# A nanobody against Microlunatus barstar, substitution by substitution

The site on Microlunatus barstar, the barnase inhibitor, poses a problem of mixed chemistry. Tryptophans and aliphatic side chains on its helices lie close to arginines and aspartates. A nanobody has to cover the greasy surface without leaving those charges stripped of water and unpartnered.

Target sequence: MSGLRGGVRRVLGPAEEVGALLAEDGWDVGLVPRAGDDAALWDGLTSALALPGWFGRNLDALEEALHDLERPTALVVAAWWAYATARPDRWASLLELLTGRSAEEPPLLVVLAD

Starting nanobody: QVQLVESGGGLVQAGGSLRLSCTASGYTDEIDLLAWYRQAPGKERELVAAIADFGSTKYADSVKGRFTISRDNTKNTVSLQMDSLKPEDTAVYYCNAMNLEDEEGRVQLFWGQGTQVTVSS

Predicted structure:
């Protein structure tokens, strides 16, 4: 595990640059692009985590997928406030789920890029 | 413990102006995201404008160029200057505050009670 630690962090730098630094540190990096609605959010999560076509695109399915991670994983969420303002209650539920997983092994790091 | 106190709503003629204000009391740290939403009868609540602690703003297309959001981080106050008001701007306007906890990532989400804005033709 090379000392990699999960958690949730907020950063100012561009998401792509943060992702590149995390990859150099040994993380499997998934980039979630700016998402202005639910469809864009679930597309981004599916792509960032390389989820299969049968992925259910809901929080329960995501929780299961996150438990199946086999390597230290970093999710870098670009322009996090776009979805947060579009769906504030759903954003809160998503972030609470991610925070819970970030305390488990293998490490999940969630990076919220402004 | 955090309370959002809204003011500035009312009745105004089309073409007029109103300024809404909202202060988050009971919280001493800078709030990450402040926003105004509105809900007209029979419609879903929609984002009107948002402003982040880092200064970026977002506006609904229907209000761009007419509404201006601003914040005073020292008082955790958000304001919405509404110019060139139209009857379709009639709605209850809600202040919203969102704050992220540091390493826990827990979202604190607070809503105001809403203030009525009515624009007569």
């Amino acid at each position: 595990m090379s000392g990699l630690r999960g958690g949730v962090r907020r950063v100012l730098g561009p998401a792509e640059e943060v992702g590149a630094l995390l990859a150099e540190d040994g993380w499997d990096v998934g980039l979630v692009p700016r998402a202005g609605d639910d469809a864009a959010l679930w597309d981004g999560l599916t792509s960032a985590l390389a989820l299969p076509g049968w992925f259910g695109r809901n929080l329960d399915a995501l929780e299961e997928a996150l438990h199946d991670l086999e390597r230290p994983t970093a999710l870098v969420v670009a322009a996090w406030w776009a979805y947060a303002t579009a769906r504030p209650d759903r954003w809160a539920s998503l972030l609470e789920l991610l925070t819970g997983r970030s305390a488990e092994e293998p490490p999940l790091l969630v990076v919220l890029a402004d | 413990q955090v309370q959002l106190v809204e003011s500035g709503g009312g009745l105004v003629q089309a073409g007029g102006s109103l300024r809404l204000s909202c202060t988050a009391s009971g919280y001493t740290d800078e709030i990450d995201l402040l926003a105004w939403y509105r809900q007209a009868p029979g419609k879903e609540r929609e984002l009107v404008a948002a402003i982040a602690d880092f200064g970026s703003t977002k506006y609904a297309d229907s209000v761009k160029g007419r509404f201006t959001i601003s914040r005073d981080n020292t008082k955790n106050t958000v304001s919405l200057q509404m110019d060139s008001l139209k009857p379709e701007d009639t709605a209850v306007y809600y202040c919203n505050a969102m704050n992220l906890e540091d390493e826990e990532g827990r979202v604190q989400l607070f809503w105001g009670q809403g203030t009525q804005v009515t624009v007569s033709s």

Every structure and binding outcome here is a computed prediction, not a measurement. Numbering runs sequentially along each chain and follows no antibody scheme. All substitutions are in the binder, and each candidate is built on and compared with the current lead, initially the starting nanobody.

## 1. p.Ser56Arg

The binder is changed by p.Ser56Arg in CDR2, where serine rests against the target's Trp81. What follows for predicted binding is no net effect, so the substitution is dropped. Arginine keeps the tryptophan contact but finds no new partner, and the binder's Ala50 loses the target's Thr85. The extra length and charge seem to buy nothing.

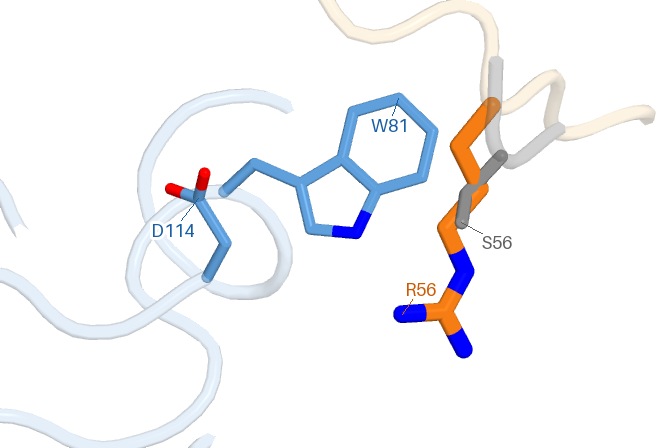
p.Ser56Arg near target Trp81 and Asp114, with the old side chain gray, the new one orange and target residues blue. These views use one predicted model apiece and draw its polar contacts as dashes; the description keeps to bonds found in a majority of the models.

## 2. p.Leu100Tyr

Leu100 in CDR3 touches the target's Trp80. If the binder undergoes p.Leu100Tyr, its complex is predicted to form far less readily, and leucine stays. Tyrosine reaches the target's Val8 and Leu95 and hydrogen-bonds to the Val8 backbone, but gives up Trp80. A long, rigid ring with a polar tip is probably a poor fit here.

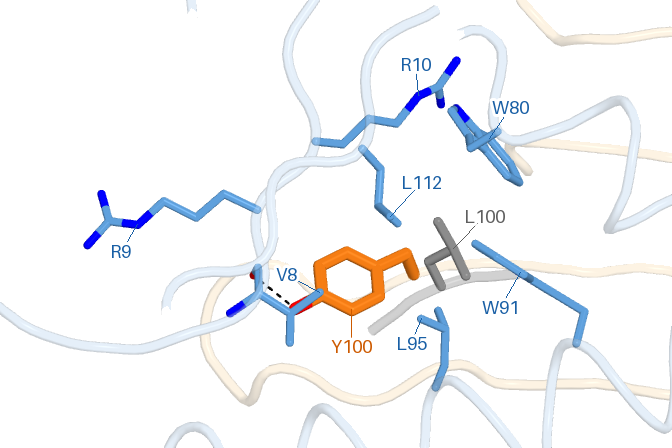
p.Leu100Tyr among target Val8, Trp80 and Leu95.

## 3. p.Ala52Leu

Ala52 in CDR2 has no consistent contact with the target. What p.Ala52Leu does, basically, is boost predicted binding, and this candidate becomes the current lead.

Leucine reaches the target's Trp80, Trp81 and Asp114, plausibly filling empty space with a nonpolar group suited to the indole rings. Its neighbors adjust: the binder's Ala50 moves from target Thr85 to Trp81, its Phe54 trades Trp81 for Leu12, and its Tyr37 loses Pro88.

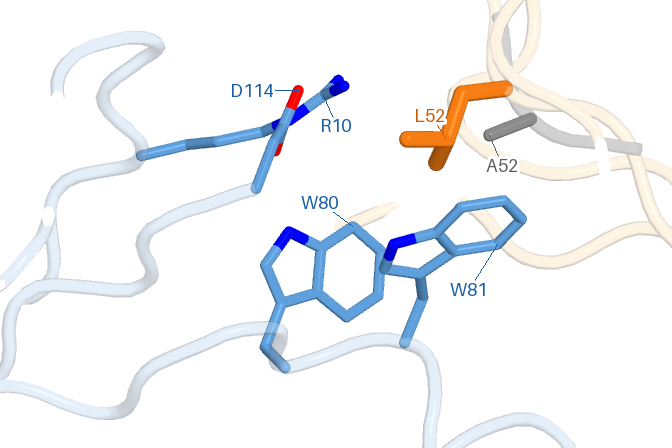
p.Ala52Leu beside target Trp80, Trp81 and Asp114.

## 4. p.Ser56Arg

Ser56 still lies against the target's Trp81, now with Leu52 nearby in the binder. The modelled effect of p.Ser56Arg in this setting is probable impairment, so it is discarded. Arginine keeps Trp81 and adds a hydrogen bond to the target's Asp114 backbone, while the binder's Ala50 loses Trp81. Since the same substitution is neutral beside Ala52, I suspect that leucine leaves less room for it.

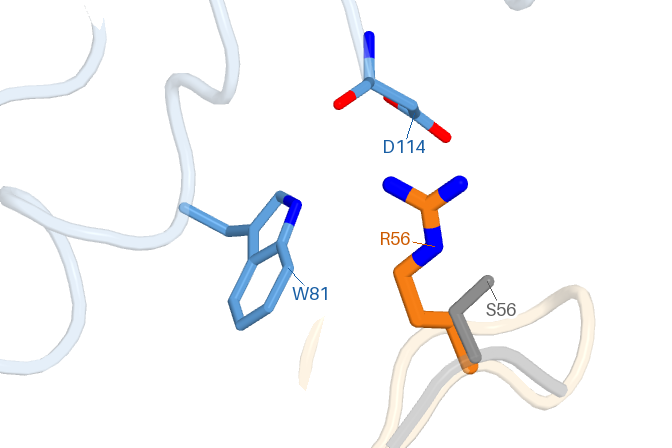
p.Ser56Arg with target Trp81 and Asp114.

## 5. p.Leu109Phe

The binder is changed by p.Leu109Phe in CDR3, where leucine covers the target's Pro88 and Asp89. Predicted binding is impaired, and the current lead stands.

Phenylalanine keeps both partners and adds the target's Ala92. The binder's Trp111 gains a hydrogen bond to Asp89, and its Tyr37 recovers Pro88. However, its Met98 loses target Ala84 and Pro88, and its Leu52 loses Asp114. The ring may gain its surface at the methionine's expense.

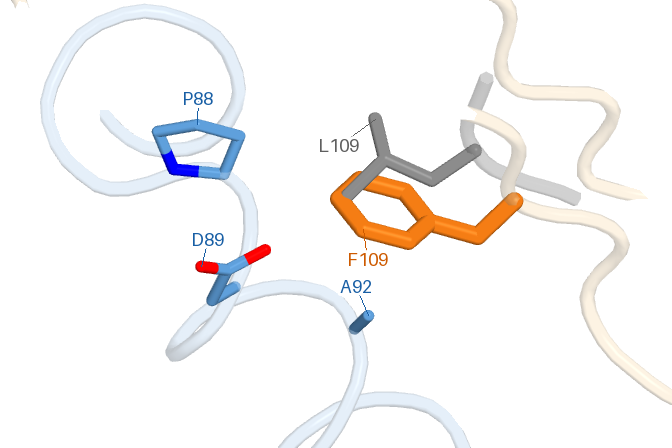
p.Leu109Phe against target Pro88, Asp89 and Ala92.

## 6. p.Gly105Asn

Gly105 in CDR3 only grazes the target's Thr99. With p.Gly105Asn, the complex is expected to form about as readily, and glycine is retained. Asparagine makes fuller contact with Thr99, but a polar side chain at the rim probably gains little over being in water.

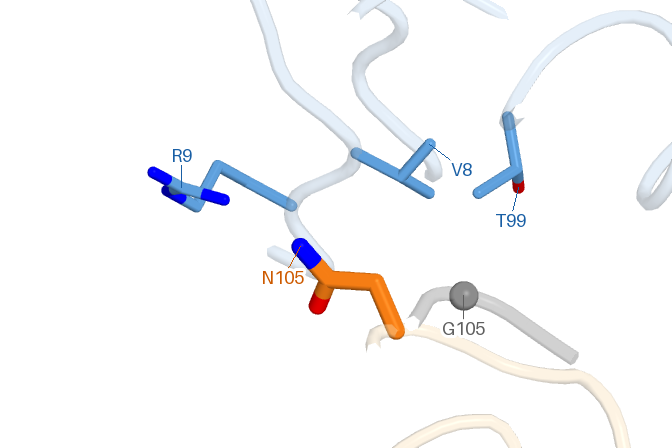
p.Gly105Asn near target Val8, Arg9 and Thr99.

## 7. p.Ser56Ile

What p.Ser56Ile does to this serine beside the target's Trp81 is put a branched hydrocarbon in its place. Predicted binding falls, and serine stays. Isoleucine touches target Trp81 and Asp114, and the binder's Tyr37 regains Pro88, but its Leu33 and Ala50 both lose Trp81. Charged and nonpolar replacements have now both cost something alongside Leu52, which suggests that size is the trouble.

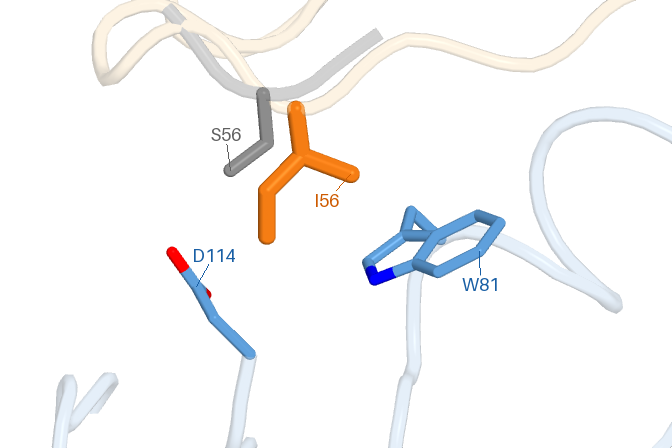
p.Ser56Ile beside target Trp81 and Asp114.

## 8. p.Asp32Ser

Asp32 in CDR1 forms a salt bridge with the target's Arg10. The computed verdict on p.Asp32Ser is probable impairment, so aspartate is kept. Serine hardly reaches the arginine and cannot balance its charge. No other contact changes, making the lost ion pair the likely cause.

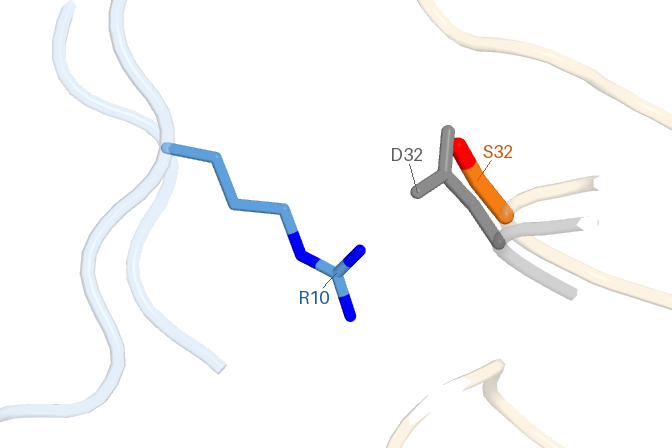
p.Asp32Ser opposite target Arg10.

## 9. p.Leu52Asp

The binder is changed by p.Leu52Asp, replacing the leucine that meets the target's Trp80, Trp81 and Asp114. A severe impairment of predicted binding follows, and leucine remains.

Aspartate forms a salt bridge with target Arg10 and holds Trp81, but loses Trp80 and Asp114. The binder's Leu33 and Met98 also give up target Thr85 and Ala84, respectively. Desolvating a carboxylate beside tryptophan probably costs more than the bridge repays, especially as the binder's Asp32 and Asp53 already serve that arginine.

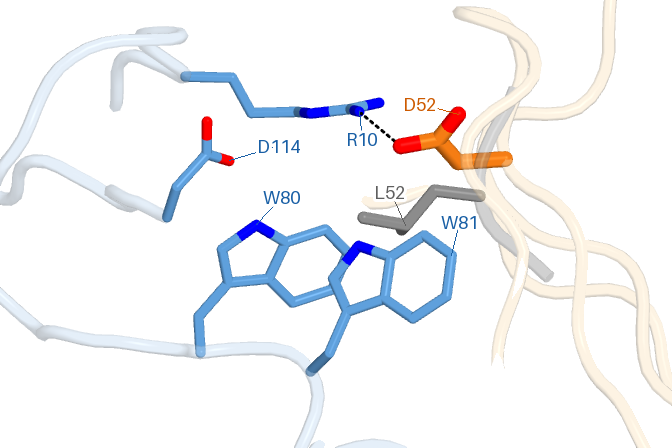
p.Leu52Asp among target Arg10, Trp80, Trp81 and Asp114.

## 10. p.Met98Phe + p.Leu100Val + p.Leu109Phe

In CDR3, Met98 touches the target's Ala84, Pro88 and Trp91, Leu100 its Trp80 and Leu112, and Leu109 its Pro88 and Asp89. If the binder undergoes all three substitutions, its complex is predicted to form more readily. This becomes the current lead.

Phe98 settles among target Trp80, Trp91, Leu95 and Leu112, while Val100 turns to Val8. Phe109 again adds Ala92, and the hydrogen bond from binder Trp111 to target Asp89 returns. Because p.Leu109Phe is unfavorable alone, I read this as joint repacking, with the ring at 98 occupying a hydrophobic hollow and the smaller valine making room. No single substitution can claim the gain.

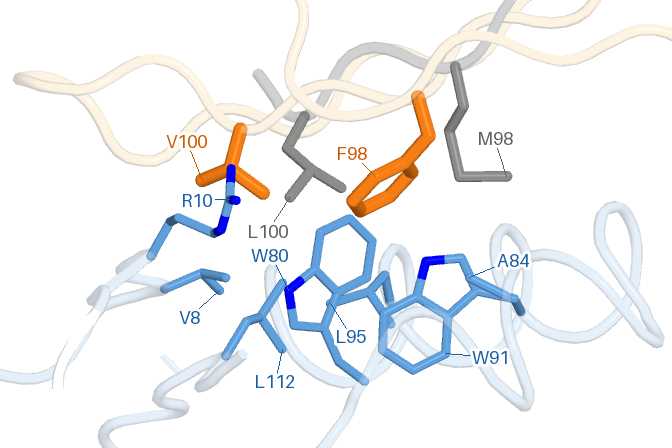
p.Met98Phe and p.Leu100Val with target Val8, Trp80, Trp91, Leu95 and Leu112.

## 11. p.Asp32Arg + p.Leu33Val + p.Val107Tyr

In CDR1, Asp32 pairs with the target's Arg10 and touches Trp80, while Leu33 spans its Trp80, Trp81 and Thr85. Val107 in CDR3 meets target Leu95. What these substitutions do is sharply reduce predicted binding, and they are discarded. The binder cannot be placed reliably, so there are no new contacts to read. Arginine facing Arg10 is a natural suspect, though the other changes may contribute.

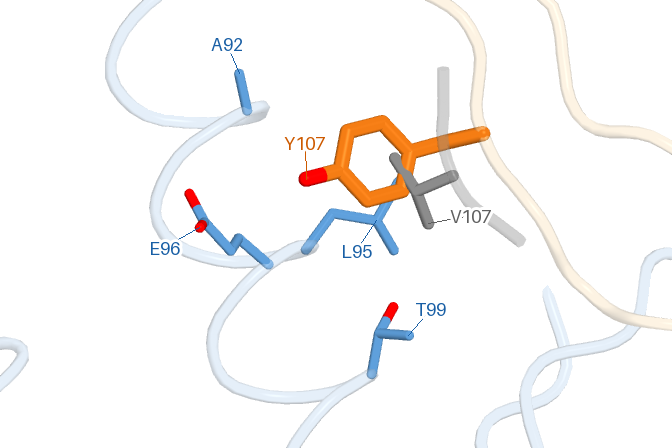
p.Val107Tyr near target Ala92, Leu95, Glu96 and Thr99.

## 12. p.Gly105Leu

Gly105 now brushes the target's Val8. In the model, p.Gly105Leu is a probable wash and is not carried forward. Leucine finds the target's Gly7, which offers little surface to bury. As with asparagine, the position seems too peripheral to matter much.

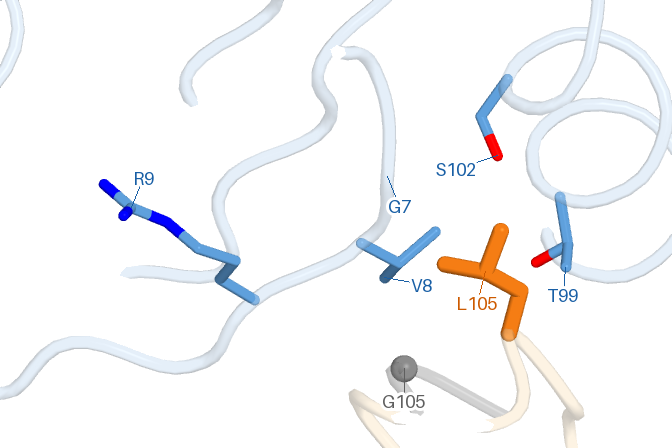
p.Gly105Leu near target Gly7, Val8 and Thr99.

## 13. p.Phe54Tyr + p.Lys58Leu + p.Asn96Asp

The binder is changed at Phe54, which touches the target's Leu12; at Lys58, which lies along its Trp81 and hydrogen-bonds to Thr85; and at Asn96, which skims its Pro88. Predicted binding is badly impaired, and the current lead stands. No trustworthy arrangement of the complex emerges. Leucine cannot make lysine's side-chain hydrogen bond, and aspartate adds charge near a nonpolar proline, but their effects cannot be separated from the tyrosine's.

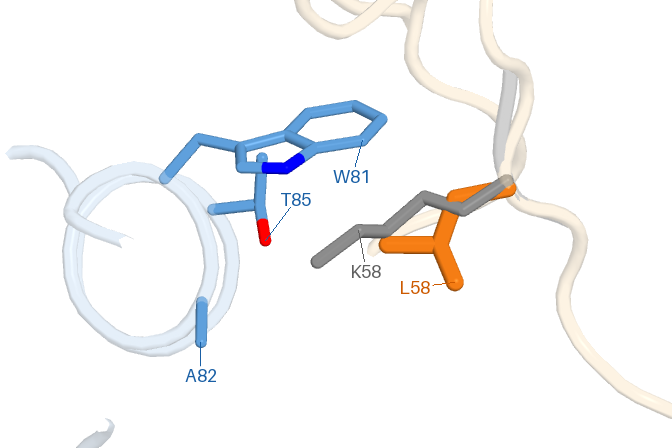
p.Lys58Leu laid onto the earlier design's pose, with target Trp81, Ala82 and Thr85.

## 14. p.Lys58Arg + p.Phe109Ile

Lys58 in CDR2 engages the target's Trp81 and Thr85, and Phe109 in CDR3 covers its Pro88, Asp89 and Ala92. With both substitutions, the complex is predicted to form much less readily, so neither is kept.

Arg58 holds Trp81 but loses the Thr85 hydrogen bond and comes near the like charge of target Arg34. Ile109 no longer reaches target Asp89, and the binder's Trp111 loses its hydrogen bond to that aspartate. Either site could account for the decline.

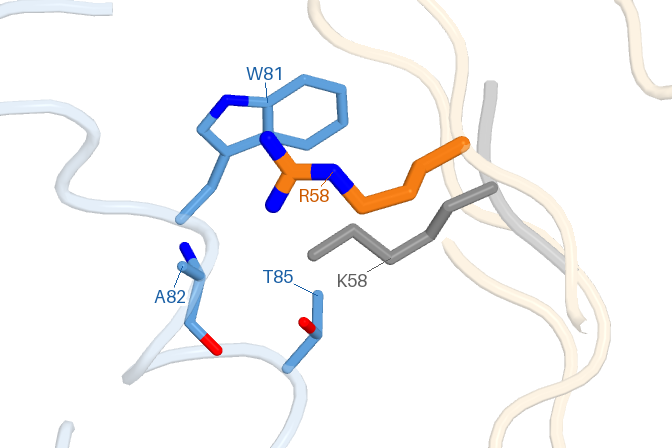
p.Lys58Arg beside target Trp81, Ala82 and Thr85.

## 15. p.Thr57Phe + p.Gly105Leu

Thr57 in CDR2 makes only glancing contact with the target's Trp81, as Gly105 does with its Val8. What this pair does is cut predicted binding drastically, leaving the binder's placement uncertain and the current lead unchanged. Since p.Gly105Leu alone is neutral, suspicion falls on p.Thr57Phe or the combination. A bulky ring might distort CDR2, but no contacts establish that.

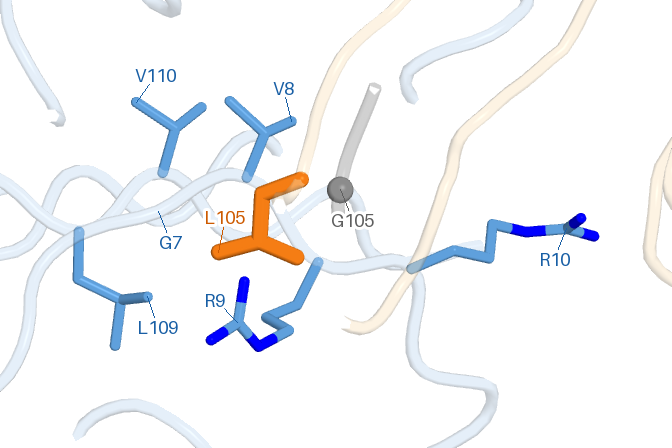
p.Gly105Leu laid onto the earlier design's pose, near target Gly7, Val8, Arg9 and Arg10.

## 16. p.Leu33His + p.Phe54Ile + p.Phe109Val

Leu33 rests against the target's Trp80, Trp81 and Thr85, Phe54 against its Leu12, and Phe109 against its Pro88, Asp89 and Ala92. The computed verdict on this trio is probable impairment, and a large one, so it is set aside. The model finds no dependable way to dock it. Polar histidine beside the tryptophans and the loss of the ring at 109 are both plausible causes, though no substitution is isolated.

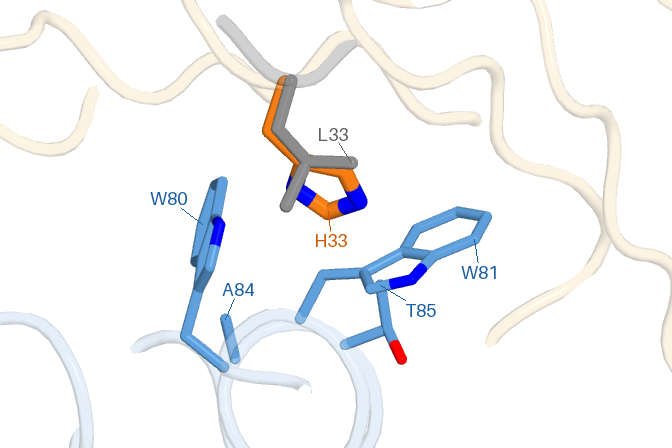
p.Leu33His laid onto the earlier design's pose, with target Trp80, Trp81, Ala84 and Thr85.

## 17. p.Thr57Ile + p.Asn96Lys

The binder is changed at Thr57 and Asn96, which lightly touch the target's Trp81 and Pro88, respectively. What follows is a steep loss of predicted binding, with no well-defined complex, and both original residues stay. Such sparse contacts do not explain the result. One or both positions may support the binder's own loop geometry.

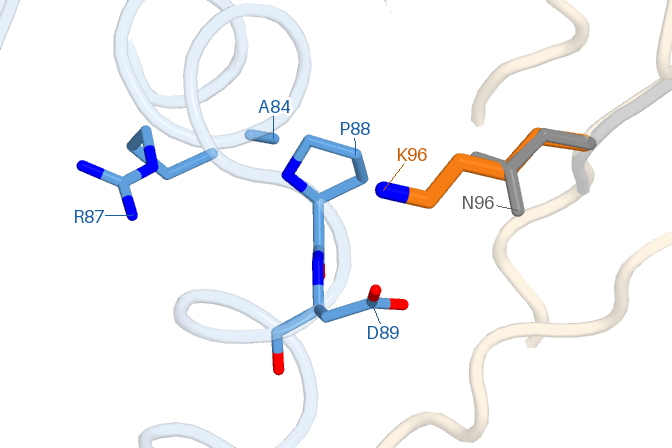
p.Asn96Lys laid onto the earlier design's pose, near target Ala84, Arg87, Pro88 and Asp89.

## 18. p.Phe54Thr + p.Asp102Glu

Phe54 in CDR2 touches the target's Leu12, while Asp102 in CDR3 has no lasting partner. If the binder undergoes both substitutions, its complex is expected to form more readily, and this candidate takes over as the current lead.

Thr54 only brushes target Arg10, Leu12 and Asp114. Glu102, longer by a methylene, lies against target Arg9 and hydrogen-bonds to the Arg10 backbone. That reach is an attractive explanation, but removing a bulky ring from charged surroundings may also help, and neither change is tested alone.

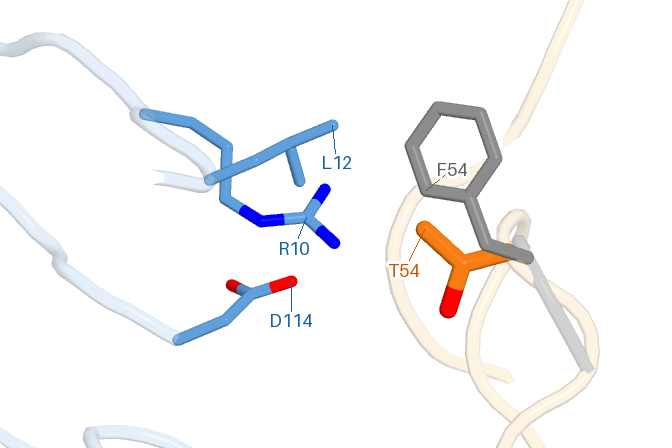
p.Phe54Thr near target Arg10, Leu12 and Asp114.

## 19. p.Ala50Gly

Ala50 in CDR2 sets its methyl group against the target's Trp81. What p.Ala50Gly does, basically, is leave predicted binding as it was, so alanine stays. Glycine nearly loses the tryptophan, while the binder's Val107 picks up target Thr99. Either the changes offset each other or the methyl contributes little.

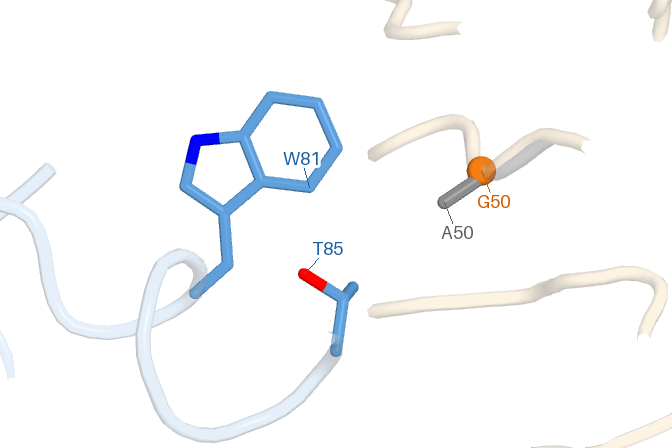
p.Ala50Gly beside target Trp81 and Thr85.

## What this target wants from a binder

The best design overall is candidate 18, carrying p.Ala52Leu + p.Phe54Thr + p.Met98Phe + p.Leu100Val + p.Asp102Glu + p.Leu109Phe. Its interface is modelled with confidence, and it is predicted to bind far better than the starting nanobody.

Final sequence: QVQLVESGGGLVQAGGSLRLSCTASGYTDEIDLLAWYRQAPGKERELVAAILDTGSTKYADSVKGRFTISRDNTKNTVSLQMDSLKPEDTAVYYCNAFNVEEEEGRVQFFWGQGTQVTVSS

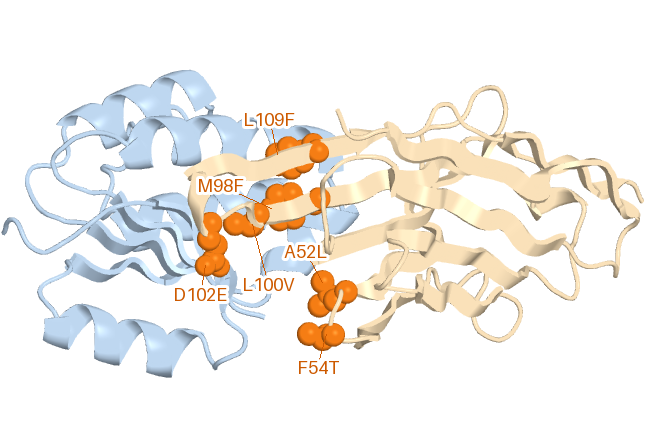
The final complex, with the target pale blue, the binder pale orange and side chains that differ from the start as orange spheres.

The predictions favor a closely fitted nonpolar center. The binder's Leu33 and Leu52 cover target Trp80 and Trp81, with a small serine at binder position 56 alongside. In CDR3, Phe98, Val100 and Phe109 are favored as a set, now covering target Val8, Trp80, Trp91, Ala92, Leu95 and Leu112.

Around that center, they favor well-placed polar groups. The binder's Asp32 and Asp53 pair with target Arg10, and its Glu102, adopted together with Thr54, reaches the backbone of that strand. Its Lys58 and Tyr37 hydrogen-bond to target Thr85, and its Trp111 to Asp89.

They disfavor losing the acid at binder position 32, placing an acid at 52 or tyrosine at 100, and enlarging 56 next to Leu52. Positions 57, 58 and 96 deserve caution, although the evidence there comes only from combined substitutions. An added contact is worth little in these models if it displaces the packing around it.